# Side-chain changes in an antibody against a RidA family protein

The target is a RidA family protein from Chloroflexota: MAITLINPPALARPSGFSHGILVTGGRLLFLSGQTASNAEGRIVAPGDLVAQYEQVLRNLQAVVESAGGTMQDIVKMTIFVSNRDDYHAHLKQLGKVHRSFFGIYYPATALFEISRFFQDEALIEIEGLAVIGSDE

The starting antibody Fv, with each chain numbered sequentially: VH: EVQLVQSGAEVKKPGESLNISCKASGYSFTSSRIAWVRQLPGKGLEWMGIIDPDDSETRYSPSFQGQVTISADKSISTAYLQWRSLKASDSAVYYCARAPKYDFRLYLWGRGTLVTVSS VL: QSVLTQPPSVSGAPGQRVTISCAGSSSNLGDGDLVYWYQQLPGTAPKLLIYGNFVRHSGVPDRFSGSKSGTSASLAITGLQAEDEADYYCQSASFSSDQPSVFGTGTKVTVL

Co-folded model of the target and the binder:
């Protein structure tokens, strides 16, 4: 399996994402949307976007690792937030959390503000796609 | 199972060459990087360098630049650590370890290769 | 050049909390640098405990926790157990200059 980042110089330099990710080989893992739910199904840290982002990444980590992969195997993310201005106000802190899980790697990413989540306390939800290097 | 299998212990004399190996199995060798770590007898861990087997991009710690060669052969899923001329001070355990392409965490380790260099 | 300084040893009784410091500089443990922690049991290869300053590796109990502040990092072990007696190493990585990684000097944890 090989992953190649595709960031054409004709496009603006990306910040916090990759324009494209080309994958050769591997097994597809479709990642259901994760909110900041703990093992009991409760949203942790109501009102705290940065803490919820960390929990969402922990939940994605658990799924990817269960499939034999790592966070760097996530190639595509769609980020849904309840308040885009809140997200912008915490970009630095959110970036630090991202770096802790991904290092300097950025999946191909889209971000949208939405009206409501399934659970009222949720501030962020992330769905995605990973490509796992198989044992064969 | 996912593992790194290192070549066996070596007993050498100063001035001899050496090539020790680290064979990856159970995963796609080119999906991650291989780092080499030295541990002198009774001492701590020392970062030697890292290679991306996909394109052979290699980065050395300054202390090891020019002292060893790190290489990989992706056709047989094997990384190498090579000396042209061993010194007695090269006596140590040498570990290979797996790292992701965009991070430096060493999440899978070989069992180590003991190298003894004595006259 | 780059040195991450750890205390040579720390000790604690079973059930207690111990902390292990990892002191660096702005060049090897600055704002954008990441810290990793490893446990090495006697006669064995190291194993990863913590990466990304605070993220636990798969299978690591939550009594192990990492933190980073300024140019220092810390590993905490709560509920200390006999099997925690080992050598512990921090590691840092800088991404901004393609610098290699560096290990700390190591800390022996003794369970009393």
């Amino acid at each position: 399996m090989a992953i190649t980042l595709i960031n054409p110089p004709a496009l603006a330099r990306p910040s916090g994402f990759s324009h494209g990710i080309l994958v050769t080989g591997g097994r597809l893992l479709f990642l259901s949307g994760q909110t900041a739910s703990n093992a009991e199904g409760r949203i942790v840290a109501p009102g705290d976007l940065v803490a919820q982002y960390e929990q969402v990444l922990r939940n994605l980590q658990a799924v990817v690792e269960s499939a034999g992969g790592t966070m760097q195997d996530i190639v595509k993310m769609t980020i849904f937030v309840s308040n885009r201005d809140d997200y912008h106000a915490h970009l630095k802190q959110l970036g630090k959390v991202h770096r802790s899980f991904f290092g300097i790697y950025y999946p191909a990413t889209a971000l949208f503000e939405i009206s409501r989540f399934f659970q009222d306390e949720a501030l962020i939800e992330i769905e995605g796609l990973a490509v796992i290097g198989s044992d064969e | 199972e996912v593992q790194l299998v290192q070549s066996g212990a070596e007993v050498k004399k100063p001035g001899e060459s050496l090539n020790i190996s680290c064979k990856a199995s159970g995963y796609s060798f080119t999906s991650s990087r291989i780092a080499w770590v030295r541990q002198l007898p009774g001492k701590g861990l020392e970062w030697m360098g890292i290679i991306d087997p996909d394109d052979s991009e290699t980065r050395y710690s300054p202390s090891f630049q020019g002292q060893v060669t790190i290489s990989a052969d992706k056709s047989i899923s094997t990384a190498y650590l090579q000396w042209r001329s061993l010194k007695a001070s090269d006596s140590a355990v040498y570990y290979c370890a797996r790292a992701p392409k965009y991070d430096f965490r060493l999440y899978l380790w070989g069992r180590g290769t003991l190298v003894t260099v004595s006259s | 050049q780059s040195v991450l300084t750890q205390p040579p040893s720390v000790s604690g009784a079973p059930g207690q909390r111990v902390t292990i410091s990892c002191a660096g500089s702005s060049s090897n443990l600055g704002d954008g640098d990441l810290v990793y922690w490893y446990q090495q049991l006697p006669g064995t290869a190291p194993k990863l405990l913590i990466y990304g300053n605070f993220v636990r590796h798969s299978g690591v109990p939550d009594r192990f926790s990492g933190s980073k502040s300024g140019t220092s990092a810390s590993l905490a072990i709560t509920g200390l157990q006999a099997e925690d007696e080992a050598d512990y190493y921090c590691q840092s990585a800088s991404f901004s200059s393609d610098q290699p990684s560096v290990f700390g000097t190591g800390t022996k944890v003794t369970v009393l």

All structures and outcomes here are computed predictions, with nothing measured in an assay.

## The light chain's CDR-L2 and CDR-L3

The first candidate, light Val55Ile, is computed to be unfavorable relative to the starting design, which serves as the baseline. Valine in CDR-L2 rests against target Ser100 and Phe101, and isoleucine does too. Elsewhere, heavy Ser28, Pro100 and Tyr107 lose touch with target Met1, Gln72 and Thr70, respectively. The extra carbon may nudge the whole antibody out of position.

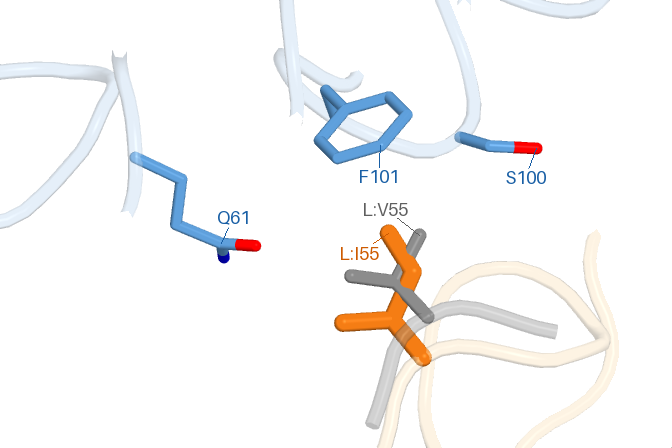
Light Val55Ile near target Gln61, Ser100 and Phe101, with the old side chain in gray, the new one in orange and the target in blue. Dashes in these pictures mark polar contacts in a single prediction; the text follows the consensus of the predictions, so the two can differ.

Light Phe95Asp, in CDR-L3, is computed to be strongly unfavorable. The phenylalanine lies against target Arg99 and Ile104, while the aspartate version yields no reliable model of the complex. A carboxylate could in principle pair with the arginine, but the ring's nonpolar surface seems to matter more.

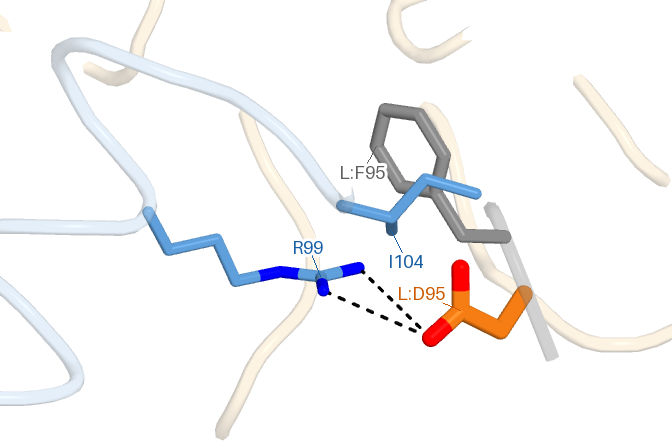
Light Phe95Asp beside target Arg99 and Ile104.

## The heavy chain's CDR-H3

Heavy Tyr102Arg is also computed to be very unfavorable. The tyrosine nestles among target Leu5, Ile104 and Tyr105, and its backbone hydrogen-bonds to that of Ile104. With arginine, the antibody cannot be placed with confidence. A flexible, charged chain is probably a poor substitute for a ring among these largely hydrophobic neighbors.

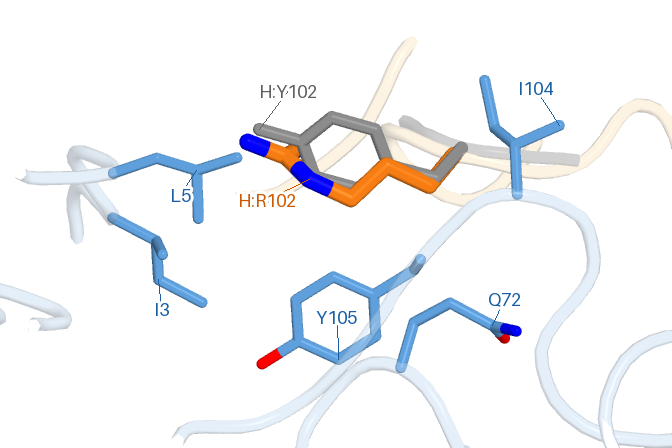
Heavy Tyr102Arg with target Ile3, Leu5, Gln72, Ile104 and Tyr105.

One position along, heavy Asp103Asn is computed to be highly unfavorable. The aspartate only grazes target Gln72 and Gly103, yet swapping it for a neutral amide leaves the binding geometry uncertain. Such faint contacts do not explain the result, though the charge might help shape the loop.

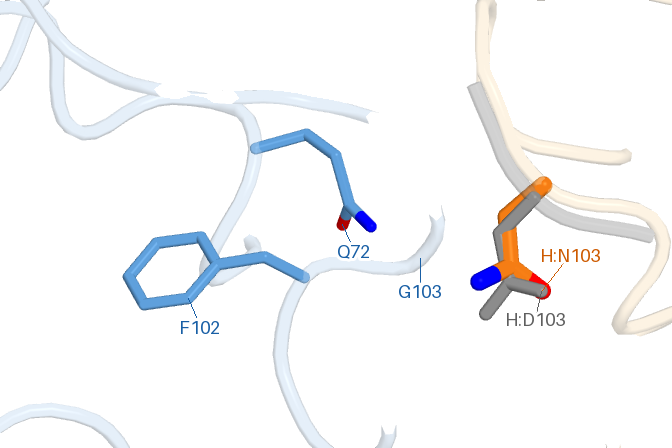
Heavy Asp103Asn, overlaid on the baseline's pose, near target Gln72, Phe102 and Gly103.

Heavy Pro100Leu is computed to be favorable and becomes the baseline. Proline sits against target Gln72, whereas leucine reaches Thr70 as well. Heavy Tyr102 now also leans on Gln72 and hydrogen-bonds to it through its backbone, and light Phe54 meets target Arg58, although heavy Tyr107 loses Thr70. Leucine's longer reach and freer backbone plausibly let the loop settle closer.

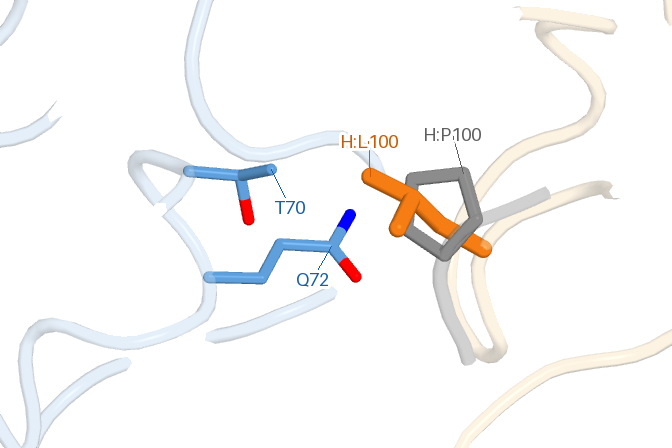
Heavy Pro100Leu next to target Thr70 and Gln72.

## The light chain around target Arg99, Ser100 and Phe101

On this new baseline, light Phe95Tyr is computed to be unfavorable. Tyrosine keeps phenylalanine's contact with target Ile104 but gives up the one with Arg99. Taken with the aspartate result, this suggests that the position prefers a plain nonpolar ring, with even a hydroxyl hard to accommodate.

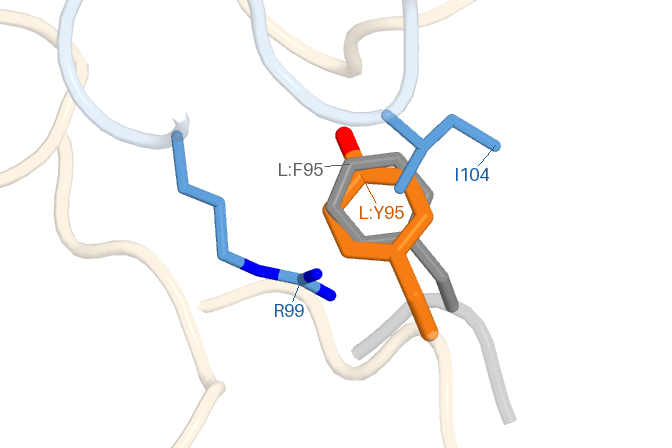
Light Phe95Tyr alongside target Arg99 and Ile104.

The change light Tyr51Asn, in the framework just before CDR-L2, is computed to be strongly unfavorable. The tyrosine hydrogen-bonds to target Gln61, and without it no convincing pose emerges. Asparagine can form hydrogen bonds too, but it is much shorter and probably leaves a gap where the ring was.

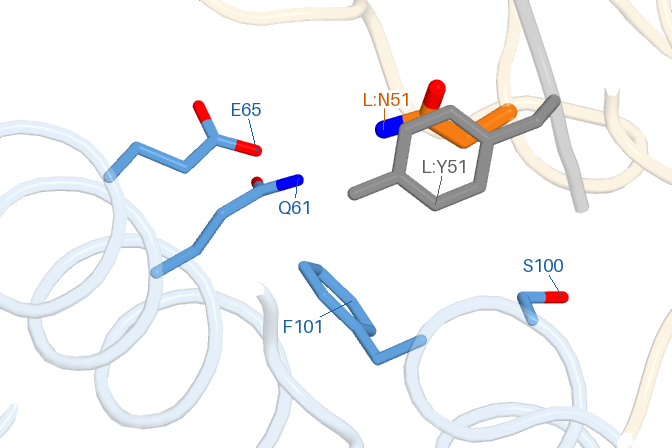
Light Tyr51Asn with target Gln61, Glu65, Ser100 and Phe101.

Its neighbor is the site of light Gly52Pro, computed to be unfavorable by a wide margin. Glycine's backbone hydrogen-bonds to target Ser100, and the proline candidate has no dependable pose. Proline adds bulk, restricts the backbone and lacks an amide hydrogen, any of which could spoil so close an approach.

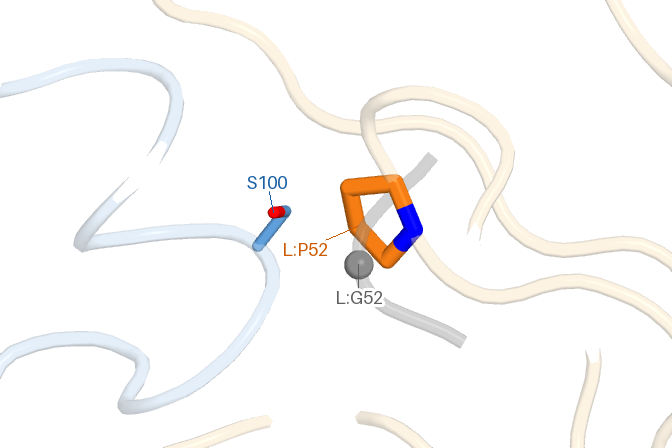
Light Gly52Pro beside target Ser100.

Light Phe54His is computed to be very unfavorable. This CDR-L2 phenylalanine spreads across target Glu54, Arg58, Ser100 and Phe101. Histidine is still aromatic, but it is smaller and more polar, and the complex is no longer modelled with confidence. A flat ring alone is apparently not enough.

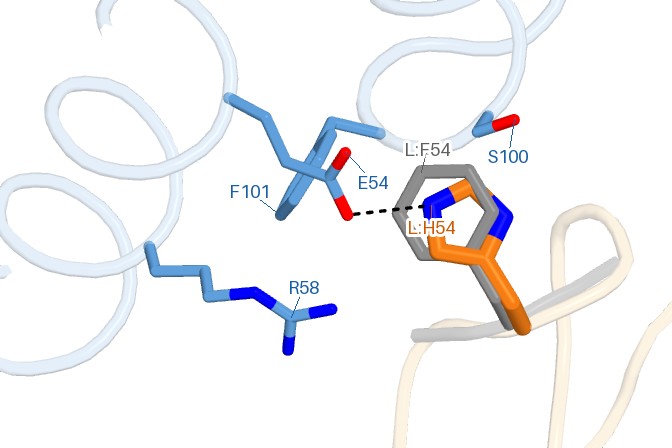
Light Phe54His among target Glu54, Arg58, Ser100 and Phe101.

At the same position, light Phe54Asn is computed to be highly unfavorable too. Although the target offers polar partners here, no trustworthy arrangement appears. A small amide probably cannot replace the ring's cover of target Phe101 and the carbon stems of Glu54 and Arg58.

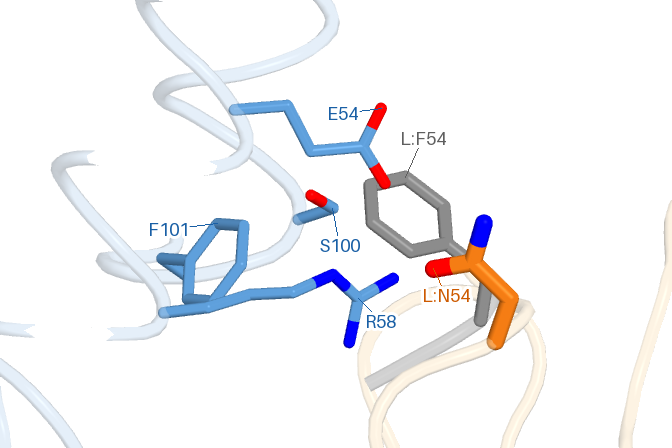
Light Phe54Asn facing target Glu54, Arg58, Ser100 and Phe101.

For light Phe54Lys, the effect is again computed to be strongly unfavorable. The ring's packing gives way to an uncertain pose. Lysine might have paired with target Glu54, but it also brings positive charge near Arg58 and offers no broad nonpolar face.

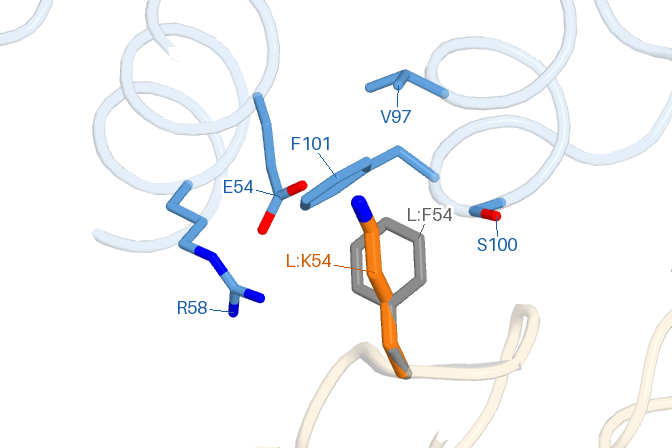
Light Phe54Lys, superimposed on the baseline's pose, with target Glu54, Arg58, Val97, Ser100 and Phe101.

Back in the framework, light Tyr51Leu is computed to be unfavorable. Leucine trades tyrosine's hydrogen bond to target Gln61 for packing against Ser100 and Phe101, and the antibody shifts. Heavy Lys101 gains a backbone hydrogen bond to target Gln72, while heavy Arg105 rests on Ser100 and bonds to its backbone.

In exchange, light Asp31 loses its salt bridge to target Lys96, and light Phe54 slips off Glu54 and Arg58. Leucine costs less than asparagine did, which suggests that hydrophobic bulk does part of the tyrosine's job.

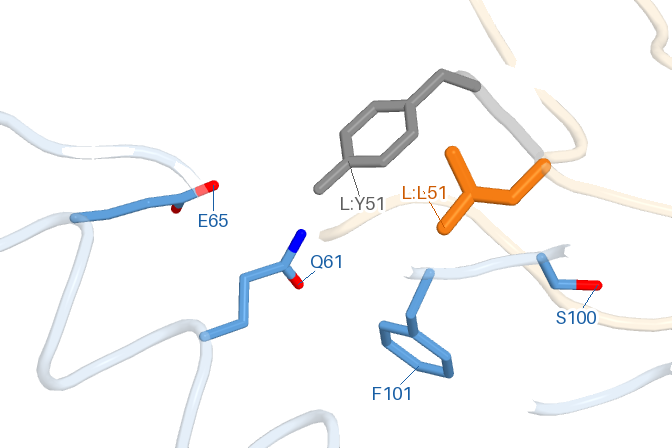
Light Tyr51Leu near target Gln61, Glu65, Ser100 and Phe101.

Light Phe54Ser is computed to be heavily unfavorable. Serine removes nearly all of the side chain that lay over target Glu54, Arg58, Ser100 and Phe101, and the pose cannot be pinned down. Histidine, asparagine, lysine and serine are all more polar than phenylalanine, so a large hydrophobic surface is the likely requirement.

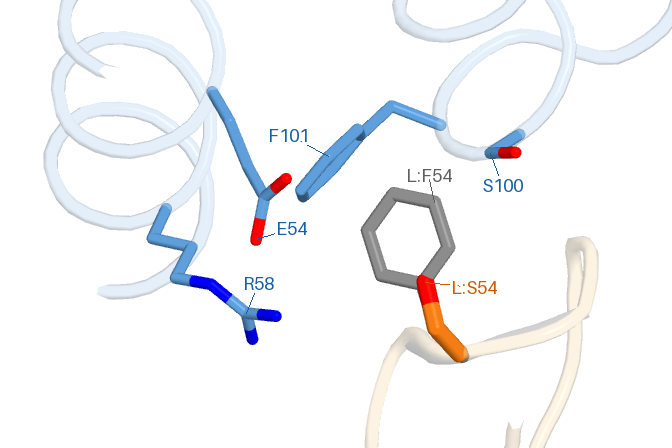
Light Phe54Ser, placed on the baseline's pose, beside target Glu54, Arg58, Ser100 and Phe101.

## CDR-H3 at target Ile104

Tried again with heavy Leu100 in place, heavy Tyr102Arg is still computed to be very unfavorable. The tyrosine now engages target Gln72 along with Leu5, Ile104 and Tyr105, and arginine once more gives no credible complex. The result holds in both backgrounds, strengthening the case for a ring here.

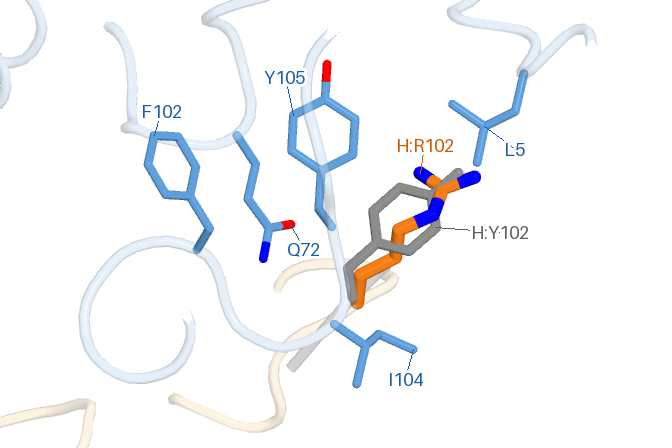
Heavy Tyr102Arg with target Leu5, Gln72, Phe102, Ile104 and Tyr105.

## CDR-L2 at target Glu65

Light His57Pro is computed to be favorable, and it is carried forward into the baseline. Histidine has no consistent contact with the target, and proline merely brushes Gln61 and Glu65. The gain appears next door, where light Ser58 now lies against target Glu65 and hydrogen-bonds to it through both backbone and side chain. Proline probably holds the loop in a shape that presents this serine.

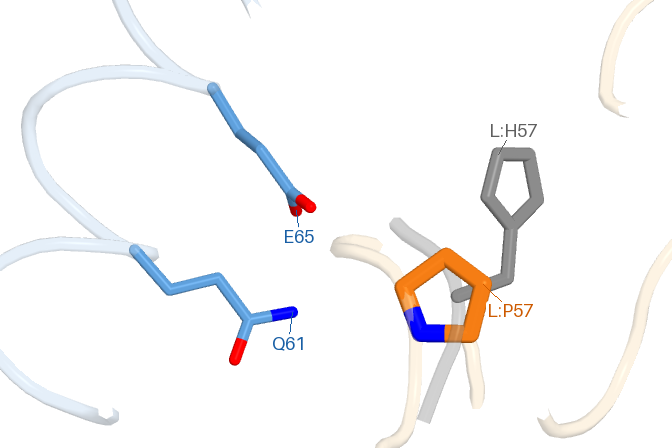
Light His57Pro near target Gln61 and Glu65.

## The heavy chain's CDR-H1 and CDR-H3

Heavy Ser28Met, in CDR-H1, is computed to be roughly neutral, so the baseline keeps its serine. Serine makes only glancing contact with target Met1, while methionine packs against it. The ends of chains are often mobile, which may be why the added contact counts for little.

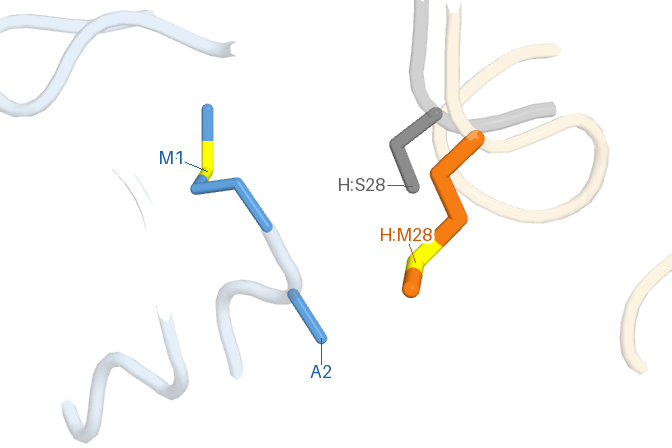
Heavy Ser28Met beside target Met1 and Ala2.

In CDR-H3, heavy Arg105Tyr is computed to be favorable and joins the baseline. Arginine, which at the start bonded to target Gln72, by now hydrogen-bonds to the backbone of Phe101. Tyrosine makes no lasting target contact of its own, but light Tyr51 comes to rest against Phe101. The benefit therefore seems indirect, perhaps because removing the arginine lets the neighboring rings fit together.

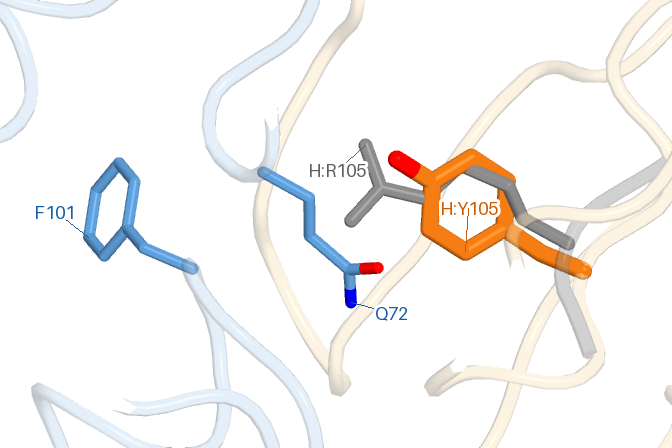
Heavy Arg105Tyr with target Gln72 and Phe101.

## What this target wants from a binder

The best design combines heavy Pro100Leu, heavy Arg105Tyr and light His57Pro. It is computed to be far more favorable than the starting antibody, and its interface is modelled with confidence.

Its sequence is: VH: EVQLVQSGAEVKKPGESLNISCKASGYSFTSSRIAWVRQLPGKGLEWMGIIDPDDSETRYSPSFQGQVTISADKSISTAYLQWRSLKASDSAVYYCARALKYDFYLYLWGRGTLVTVSS VL: QSVLTQPPSVSGAPGQRVTISCAGSSSNLGDGDLVYWYQQLPGTAPKLLIYGNFVRPSGVPDRFSGSKSGTSASLAITGLQAEDEADYYCQSASFSSDQPSVFGTGTKVTVL

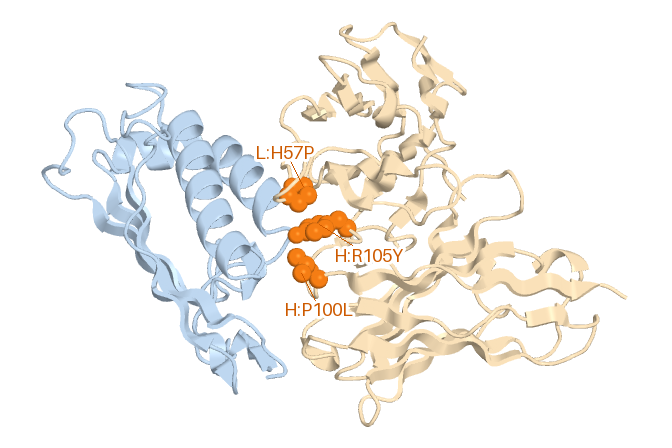
The whole final complex, with the target in pale blue, the antibody in pale orange and the side chains that differ from the start as orange spheres.

Above all, the predictions favor aromatic side chains around the target stretch from Arg99 to Tyr105. Light Phe54 covers Ser100 and Phe101 along with Glu54, light Phe95 meets Arg99 and Ile104, and heavy Tyr102 sits among Leu5, Gln72, Ile104 and Tyr105. Light position 51 does best as tyrosine, which ends up against Phe101.

Around these rings, they favor leucine at heavy 100 to span target Thr70 and Gln72, and valine over isoleucine at light 55. Light Gly52 keeps a backbone hydrogen bond to target Ser100, and light Asp31 retains its salt bridge to Lys96, though the latter position was never varied. Positions with little direct contact also matter, with proline preferred at light 57, where it seems to bring Ser58 to target Glu65, tyrosine at heavy 105 and aspartate at heavy 103.

The predictions argue against replacing the contact rings with smaller, more polar or charged side chains, even where a complementary charge lies nearby. They also disfavor a hydroxyl on light Phe95 and proline at light 52, and they show no clear reward for extra packing on target Met1.